The target is an arginase family protein from Micrococcaceae.

Target sequence: MTRGWGLQLVVPLWQGSNEPGIASGAERLAEMVEQSGLRRRVDPDLGSNEECPVGEDSSLIKGRPAVEEHLNEANGILRSLAPRSVLTLGGDCAVEVAPISHLAAIHPELRVVWIDAHADLNTPESSPSGLAHGMPLRTVLGEGDAELVPATTVLPDRVALVGTRSIDKPEQEFIEAHGLRVLSPRHLRQDPGSLAEFVDSWLPEGAPLYVHLDLDVLDPEVWPAVALPEPDGLDVPALVAAIDSLQDRGDVVGVGITEYVPEVRHDPSTLRPVLHSLGIGLHDR

Starting minibinder sequence: DFDDFDDFDLFDFSGFSAEEILNDRRLAFYMARRFLNWIQDNYNFKEVFANEEDTDEILVELLEEYQEDGGLKPYPLKDEKELVKKFKRIFRKQ

Backbone model:
Amino acid sequence: MTRGWGLQLVVPLWQGSNEPGIASGAERLAEMVEQSGLRRRVDPDLGSNEECPVGEDSSLIKGRPAVEEHLNEANGILRSLAPRSVLTLGGDCAVEVAPISHLAAIHPELRVVWIDAHADLNTPESSPSGLAHGMPLRTVLGEGDAELVPATTVLPDRVALVGTRSIDKPEQEFIEAHGLRVLSPRHLRQDPGSLAEFVDSWLPEGAPLYVHLDLDVLDPEVWPAVALPEPDGLDVPALVAAIDSLQDRGDVVGVGITEYVPEVRHDPSTLRPVLHSLGIGLHDR
Amino acid sequence: DFDDFDDFDLFDFSGFSAEEILNDRRLAFYMARRFLNWIQDNYNFKEVFANEEDTDEILVELLEEYQEDGGLKPYPLKDEKELVKKFKRIFRKQ
Repeated sequence: MTRGWGLQLVVPLWQGSNEPGIASGAERLAEMVEQSGLRRRVDPDLGSNEECPVGEDSSLIKGRPAVEEHLNEANGILRSLAPRSVLTLGGDCAVEVAPISHLAAIHPELRVVWIDAHADLNTPESSPSGLAHGMPLRTVLGEGDAELVPATTVLPDRVALVGTRSIDKPEQEFIEAHGLRVLSPRHLRQDPGSLAEFVDSWLPEGAPLYVHLDLDVLDPEVWPAVALPEPDGLDVPALVAAIDSLQDRGDVVGVGITEYVPEVRHDPSTLRPVLHSLGIGLHDR
Repeated sequence: DFDDFDDFDLFDFSGFSAEEILNDRRLAFYMARRFLNWIQDNYNFKEVFANEEDTDEILVELLEEYQEDGGLKPYPLKDEKELVKKFKRIFRKQ
């Protein structure tokens, strides 16, 4: 089950969420995860941009310069090394723009599963908060800030949302307009077979797959160590079953783990079966 | 009870006190979602959230309008300010 990765990318970006503890999350994940190949850490010199101020560059994105500099450095590493598979240890969800775009260019049939309590489908214009971590899926679909939208984008029919339970009106409109598939935690709890039917209908056998995992997809009674705990999430068995169904069908070429706030009291061992199901090698406790 | 929120679009949230909302994270979350949806139906919400310093006052005024529409009971201004702070934190990934 454990696999190697062409690159492990550690991206301690927190300015997309305005939650500094998320940078510690990336570092803690890097400590848990065995390095089984190349590993690179994104660490741009932000200077005054390290804070998360309202953008003075006419941007609707708070902290946009820090987000842009992290993504630019990540893209530079990805371009230089050209890995065919990437494990990304985030950081907030805005980190995902770089590895997804890179892998979409390498794997033209790439599908993306967004395992997250949130849809992350806002634009800068539709976002109430102005925080980039609520936008990255919309950004990889080609809509958003002109400097953050990547060169290679993903088509809406190549995206599915799993565990989603917090969707605002502009995001719902986008989902309906493009027929995006969404499996809520309630639906998954009430009909466990629905995931297998979903995977069979949406994911061609052997298709290249990117798995985005925001840890806030888990119920906060199970995993409280996130910035934005949302009620009525998944438990570990349900999340592992979802990941196993995806692994049985697709060829996972990328994984992103995001939104970990280790300063919140929790049991880190709860995450181990989830990471293991993704093929991630872990150090002994 | 929390099981009553499985179909939150049909659940009547208007009867809760400010104290009940402030002390129950699950209730606060679903009421924040209802309020944000109402804002999105009635306003250009990007303009509502455009200036961080003004957002709390604007949200208090919108909360009072939401109360007039029957979304919540009227509350004293002190409780309205506390509710807005809690709802704003919930909105952060929106």

All structures here were predicted, and each mutation's effect on binding was judged by scoring the modelled interface, not by measurement.

## Design 1: Phe45 to Thr

Mutating Phe45 to Thr, in the binder's third helix, gave a design far superior by the score. The phenylalanine had rested against target Ser126, Ser127, Pro128 and Pro170, whereas threonine touched only Pro128. Meanwhile, binder Gln40 gained a hydrogen bond to target Asp168, and binder Gln94 packed against the same aspartate. The ring may have kept these neighbors from settling in. This became the working design.

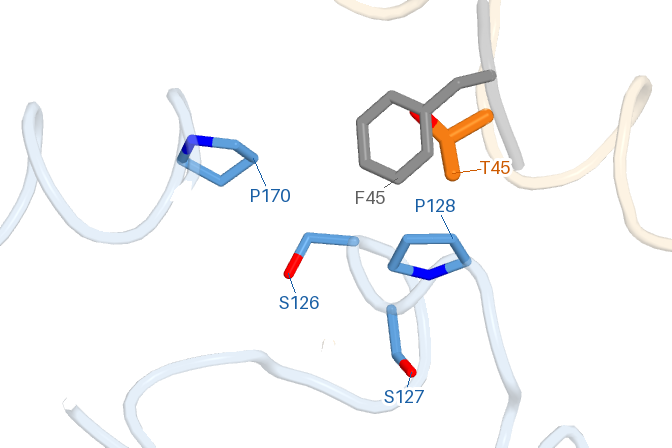
Phe45 to Thr, with the old side chain in gray, the new one in orange, and target Ser126, Ser127, Pro128 and Pro170 in blue. Here and below, any dashes link polar atoms that lie close in one sampled model; the text counts only contacts that most of the models share.

## Design 2: Arg33 to His

The calculation favored Arg33 to His, in helix 2, and the mutation was carried forward. Arginine had only grazed target Ser166 and Ile167, while histidine packed against Ser166 and hydrogen-bonded to it. Binder Phe2 also came into contact with target Ile167 and Gln172. A compact polar ring probably suited the nearby serine better than a long, flexible side chain did.

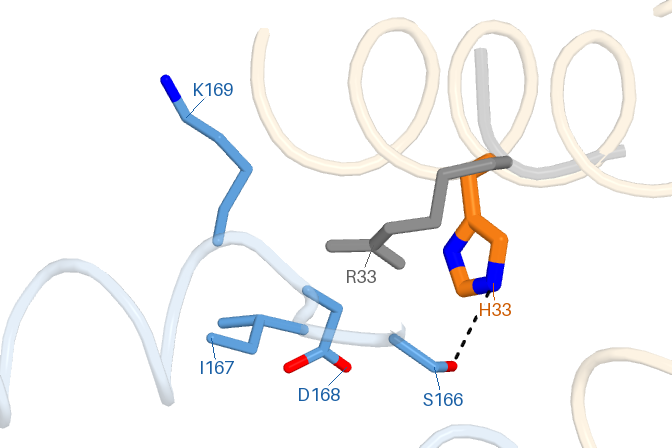
Arg33 to His beside target Ser166, Ile167, Asp168 and Lys169.

## Design 3: Arg92 to Ser

Arg92 to Ser, in helix 5, was strongly disfavored relative to the working design. The arginine had hydrogen-bonded to the backbone of target Ser17 and Asn18 and lain against Leu131 and Leu228, while its own backbone bonded to target Ser129 and His133. Serine held no lasting contact, and the binder shifted, losing packing at its Phe2, Asn37 and Lys93. Arginine's reach apparently helped fix the whole pose, and it was kept.

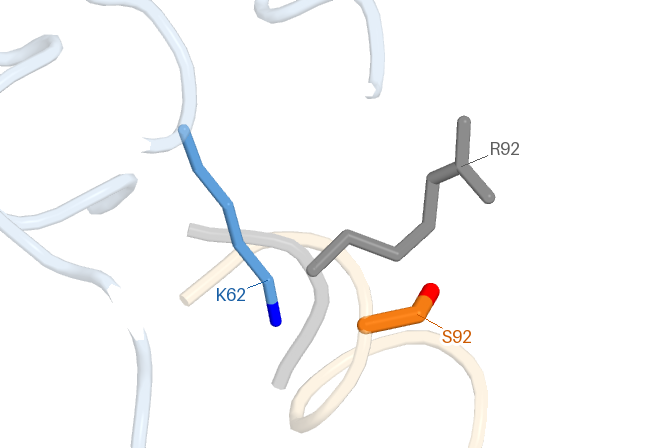
Arg92 to Ser, with the old binder laid onto the new pose and target Lys62 drawn.

## Design 4: Lys93 to Trp

With Lys93 to Trp, in the binder's C-terminal tail, the design was far inferior by the score and was dropped. Lysine had formed salt bridges with target Asp116, Asp120 and Asp214 while packing among the target's Cys93, His118, His133, Gly134 and Leu228. The tryptophan variant could not be placed reliably. This acidic pocket seems suited to a slender chain with a positive tip, and a bulky neutral indole offers neither the shape nor the charge.

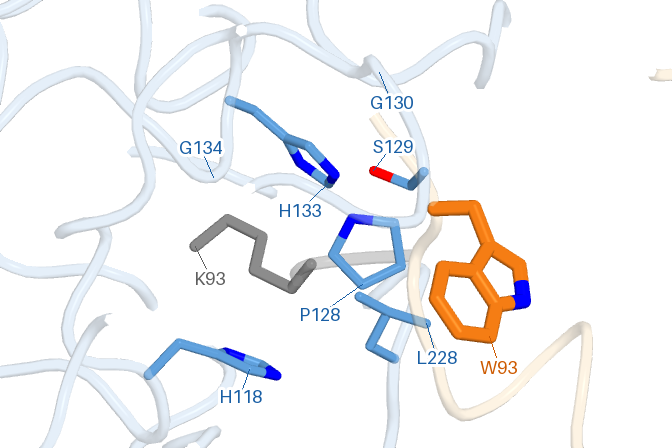
Lys93 to Trp, laid onto the earlier pose, among target residues including His118, His133, Gly134 and Leu228.

## Design 5: Tyr30 to Phe

The calculation heavily disfavored Tyr30 to Phe, in helix 2. Tyrosine had made a hydrogen bond to target Asp232, and without it the prediction settled on no dependable arrangement of the complex. Since the mutation removed only the hydroxyl, that bond was probably an important anchor. The working design kept its tyrosine.

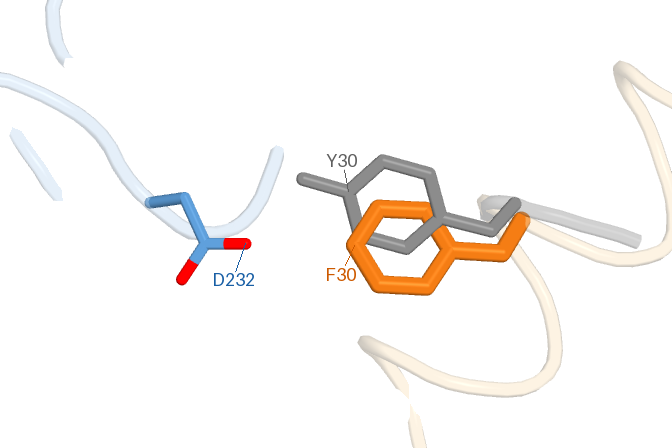
Tyr30 to Phe, superposed on the earlier pose, with target Asp232.

## Design 6: Asp7 to Asn

Asp7 to Asn, in the binder's N-terminal loop, proved superior by the score and joined Thr45 and His33 in the working design. Aspartate had only brushed target Arg186, and asparagine had no consistent partner. Contacts were actually lost between binder Phe2 and target Gln172, and between binder Glu52 and target Val54. The mutation removed a negative charge from a very acidic stretch, but the contacts do not explain the gain.

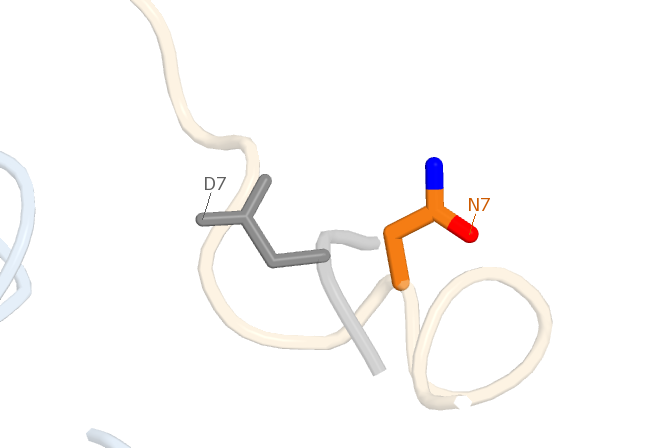
Asp7 to Asn, with the old binder laid onto the new pose and no target residue near enough to draw.

## Design 7: Gln40 to Tyr

Changing Gln40 to Tyr, in helix 2, was disfavored by the calculation and was not kept. Both side chains hydrogen-bonded to target Asp168 and packed along Asp168, Lys169 and Pro170. Tyrosine, however, bonded to the target backbone at Ser126 instead of Lys169. Binder Asn37 picked up a bond to the Lys169 backbone, but binder Thr45 came away from target Pro128. The ring may have disturbed the neighboring fit more than the new bonds could repay.

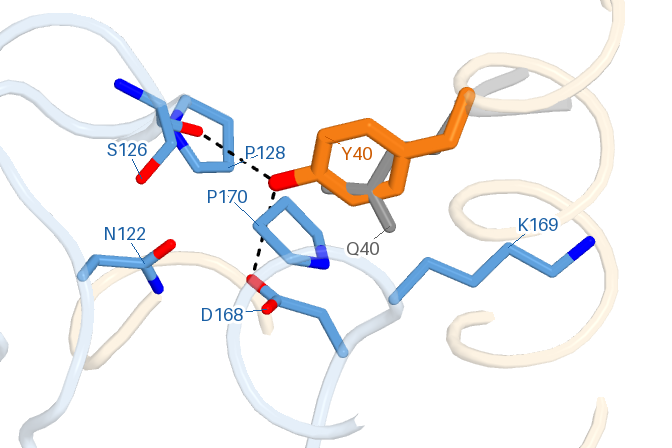
Gln40 to Tyr with target Asn122, Ser126, Pro128, Asp168, Lys169 and Pro170.

## Design 8: Gln94 to Arg

At the binder's last residue, Gln94 to Arg was far inferior to the working design by the score. Arginine preserved the main-chain bonds to target Asn122 and Ser127, the packing against Pro128 and Asp168, and the hydrogen bond to Ser166, but lost glutamine's bond to the Asp168 backbone. Binder His33 also lost its hold on target Ser166, and binder Gln40 its bond to Asp168. The longer, charged side chain probably unsettled this shared polar network, and glutamine stayed.

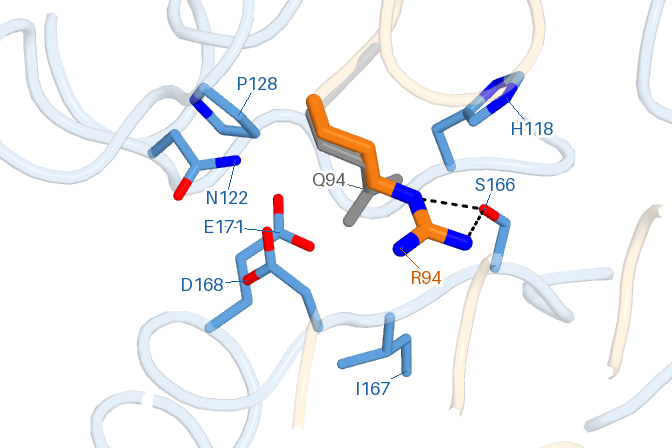
Gln94 to Arg amid target His118, Asn122, Pro128, Ser166, Ile167, Asp168 and Glu171.

## Design 9: Gln40 to His

Gln40 to His came out inferior by the score, leaving the working design unchanged. Histidine still hydrogen-bonded to target Asp168 and touched Lys169 and Pro170, but gave up the packing against Asp168 and the bond to the Lys169 backbone. Binder Glu52 regained target Val54, while binder Thr45 again lost Pro128. Tyrosine had cost the same backbone bond and the same proline contact, which suggests that flexible glutamine fits here in a way these rings cannot.

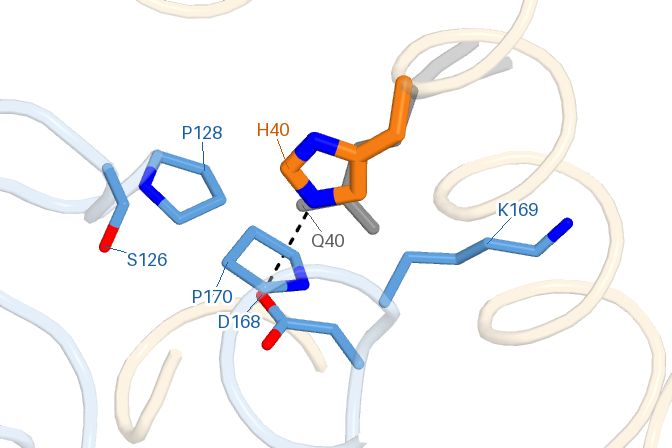
Gln40 to His near target Ser126, Pro128, Asp168, Lys169 and Pro170.

## Design 10: Phe29 to Ile

Phe29 to Ile, in helix 2, was strongly disfavored by the calculation and was set aside. The phenyl ring had lain against target Ser166, Glu230 and Pro231, and with isoleucine the binder's placement became uncertain. Hydrophobicity alone was apparently not enough, perhaps because a shorter, branched side chain cannot cover the surface that a flat ring does.

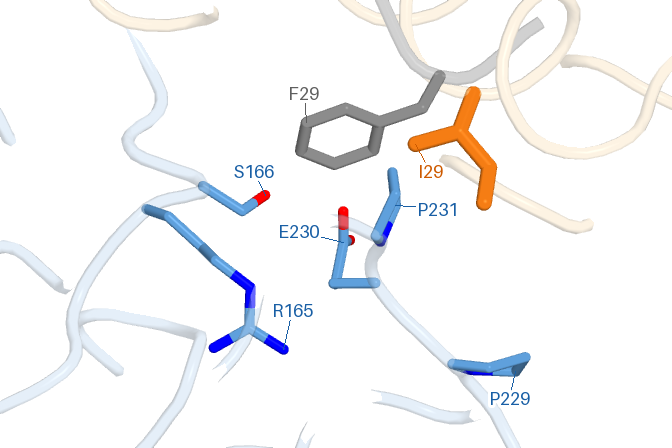
Phe29 to Ile with target Arg165, Ser166, Pro229, Glu230 and Pro231.

## Design 11: Gln94 to His

By the score, Gln94 to His was about level with the working design, which kept its glutamine. Histidine retained the main-chain bonds to target Asn122 and Ser127, the bond to Ser166 and the existing packing. It lost the bond to the Asp168 backbone but added one to target Glu171, along with packing against Ser166 and Ile167. This looked like an even trade, and unlike arginine it cost binder His33 and Gln40 no contacts.

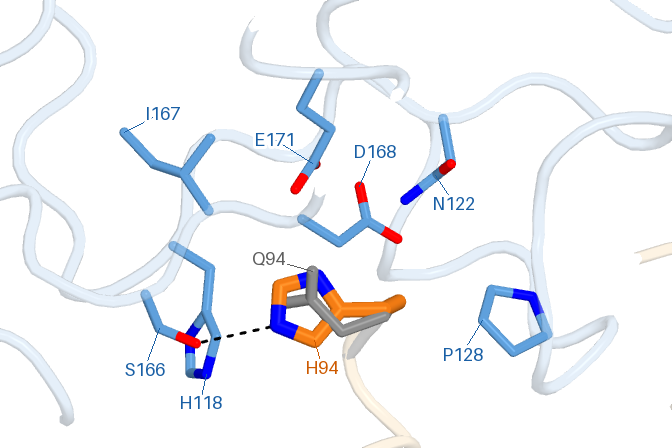
Gln94 to His among target His118, Asn122, Pro128, Ser166, Ile167, Asp168 and Glu171.

## Design 12: Tyr30 to Ile

The design carrying Tyr30 to Ile was far inferior by the score and was discarded. The hydrogen bond to target Asp232 disappeared, and isoleucine found no stable contact in its place. The binder moved, separating its Phe5 from target Ile167 and breaking the bond from its Gln94 to the target's Asp168 backbone. With phenylalanine also disfavored, the likeliest reading is that this position needs a hydrogen-bond donor that reaches the aspartate.

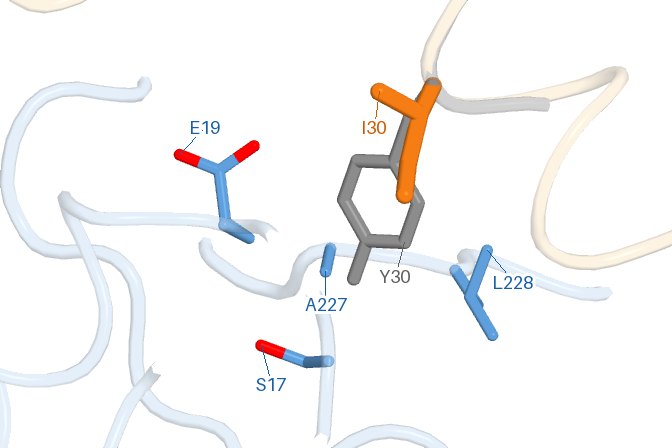
Tyr30 to Ile, with the old binder laid onto the new pose and target Ser17, Glu19, Ala227 and Leu228 drawn.

## Design 13: Arg25 to Leu

The calculation disfavored Arg25 to Leu, in helix 2, by a wide margin, so arginine remained. It had stretched along target Pro220, Pro229 and Pro231 and hydrogen-bonded to the backbone of Pro229. The leucine variant yielded no trustworthy pose. Although a proline-rich patch might look inviting to a hydrophobic residue, leucine is shorter and its side chain cannot donate to a carbonyl, and either shortcoming may have mattered.

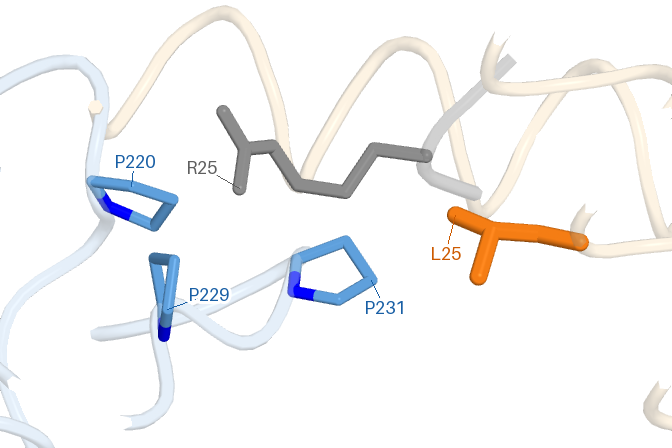
Arg25 to Leu, laid onto the earlier pose, beside target Pro220, Pro229 and Pro231.

## Design 14: Gln94 to Phe

Gln94 to Phe was far inferior by the score and was not adopted. Phenylalanine kept the main-chain bonds and packed against target Pro128, Ser166, Ile167 and Asp168, as histidine had, but glutamine's bonds to Ser166 and the Asp168 backbone were gone. Binder Lys93 lost contact with target Cys93, and a new salt bridge from binder Arg89 to target Glu19 did not compensate. The contrast with histidine suggests that a ring is tolerated here only if it can hydrogen-bond.

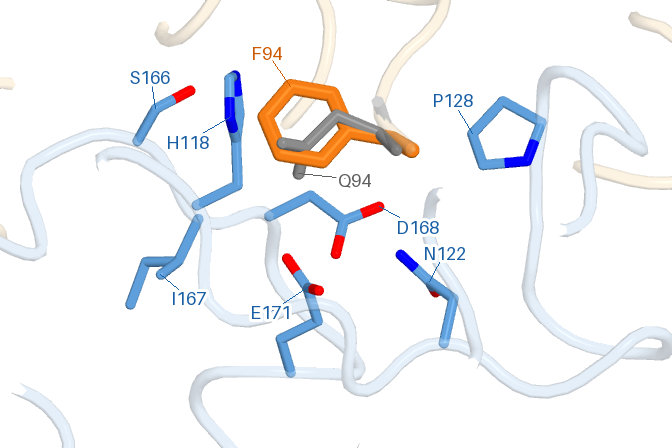
Gln94 to Phe with target His118, Asn122, Pro128, Ser166, Ile167, Asp168 and Glu171.

## Design 15: Glu52 to Tyr

In helix 4, Glu52 to Tyr was disfavored by the calculation, and glutamate was retained. The mutation exchanged a salt bridge with target Lys62 for packing against target Pro128 and Ser129. The charge pair was apparently worth more than the surface the ring covered.

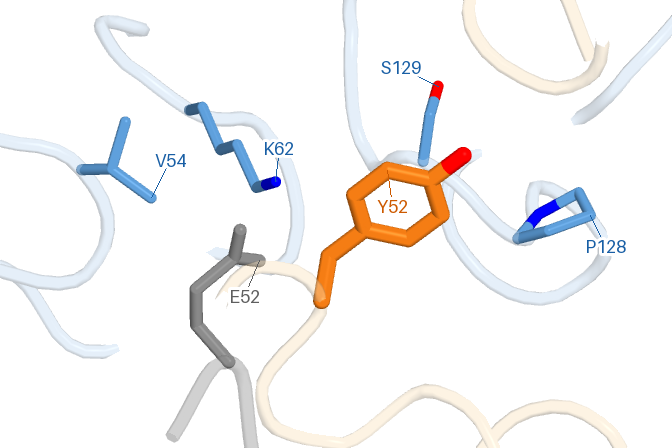
Glu52 to Tyr near target Val54, Lys62, Pro128 and Ser129.

## Design 16: Phe8 to Leu

Phe8 to Leu, in the N-terminal loop, left the score essentially unchanged and was not carried forward. Phenylalanine had made only glancing contact with target Arg165 and Ile167, and leucine made none that persisted. There was probably little at this position to lose.

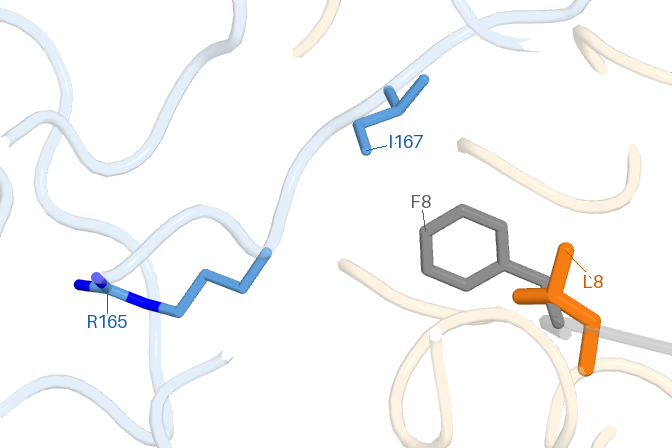
Phe8 to Leu with target Arg165 and Ile167.

## Design 17: Arg26 to His

Mutating Arg26 to His, in helix 2, gave a design inferior by the score, and arginine stayed. Both residues packed against target Pro231, but the salt bridge with target Asp232 became a hydrogen bond. Histidine is mostly uncharged near neutral pH, so the loss of charge pairing is a plausible cause.

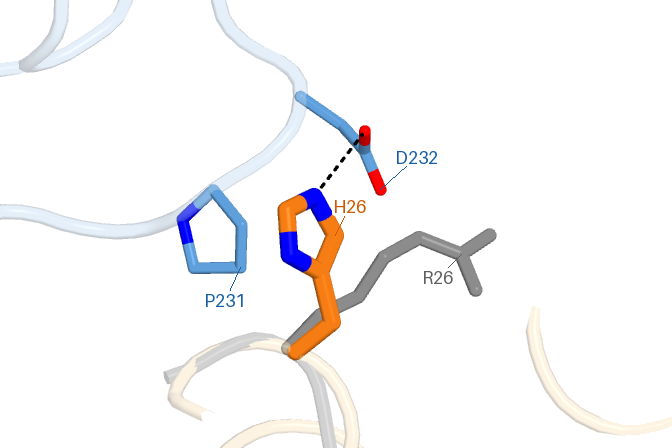
Arg26 to His beside target Pro231 and Asp232.

## The resulting binder and the target's preferences

The best design overall was design 6, which combined Phe45 to Thr, Arg33 to His and Asp7 to Asn. It was far superior to the starting binder by the score, and its interface was predicted with confidence.

Final sequence: DFDDFDNFDLFDFSGFSAEEILNDRRLAFYMAHRFLNWIQDNYNTKEVFANEEDTDEILVELLEEYQEDGGLKPYPLKDEKELVKKFKRIFRKQ

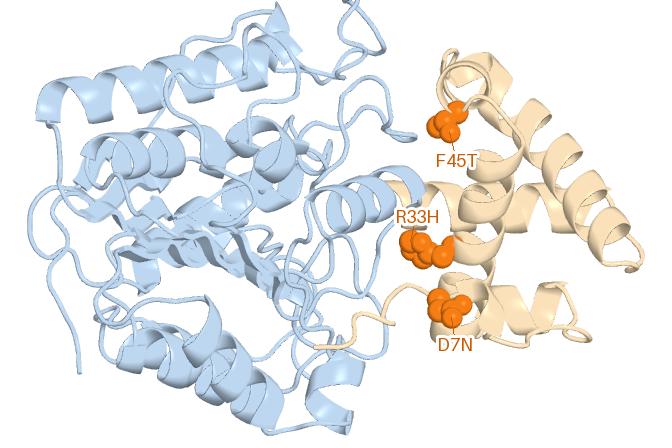
The final complex, with the target in pale blue, the binder in pale orange and the side chains that differ from the start as orange spheres.

The predictions favor a binder anchored by its C-terminal end and by helix 2. At the C-terminal end, they call for lysine at 93 to meet target Asp116, Asp120 and Asp214, and arginine at 92 to reach the target backbone at Ser17 and Asn18. Position 94 suits a medium-sized polar side chain, glutamine or histidine, that bonds to target Ser166 without displacing its neighbors.

Along helix 2, they favor Arg25 and an aromatic Phe29 against the surface around target Pro231, with the charge of Arg26 and the hydroxyl of Tyr30 directed at target Asp232. Binder His33 and Gln40 supply hydrogen bonds to the target loop from Ser166 to Lys169. Elsewhere, the calculation prefers a small threonine at 45 beside target Pro128 and an acidic residue at 52 opposite target Lys62. It also prefers asparagine at binder position 7, for reasons the contacts leave open, and accepts phenylalanine or leucine at 8.

The changes to avoid, by these predictions, are replacing charged or hydrogen-bonding anchors with nonpolar side chains, shortening the arginines at 25, 26 and 92, removing the ring at 29, and placing rings at 40, 45 or 93.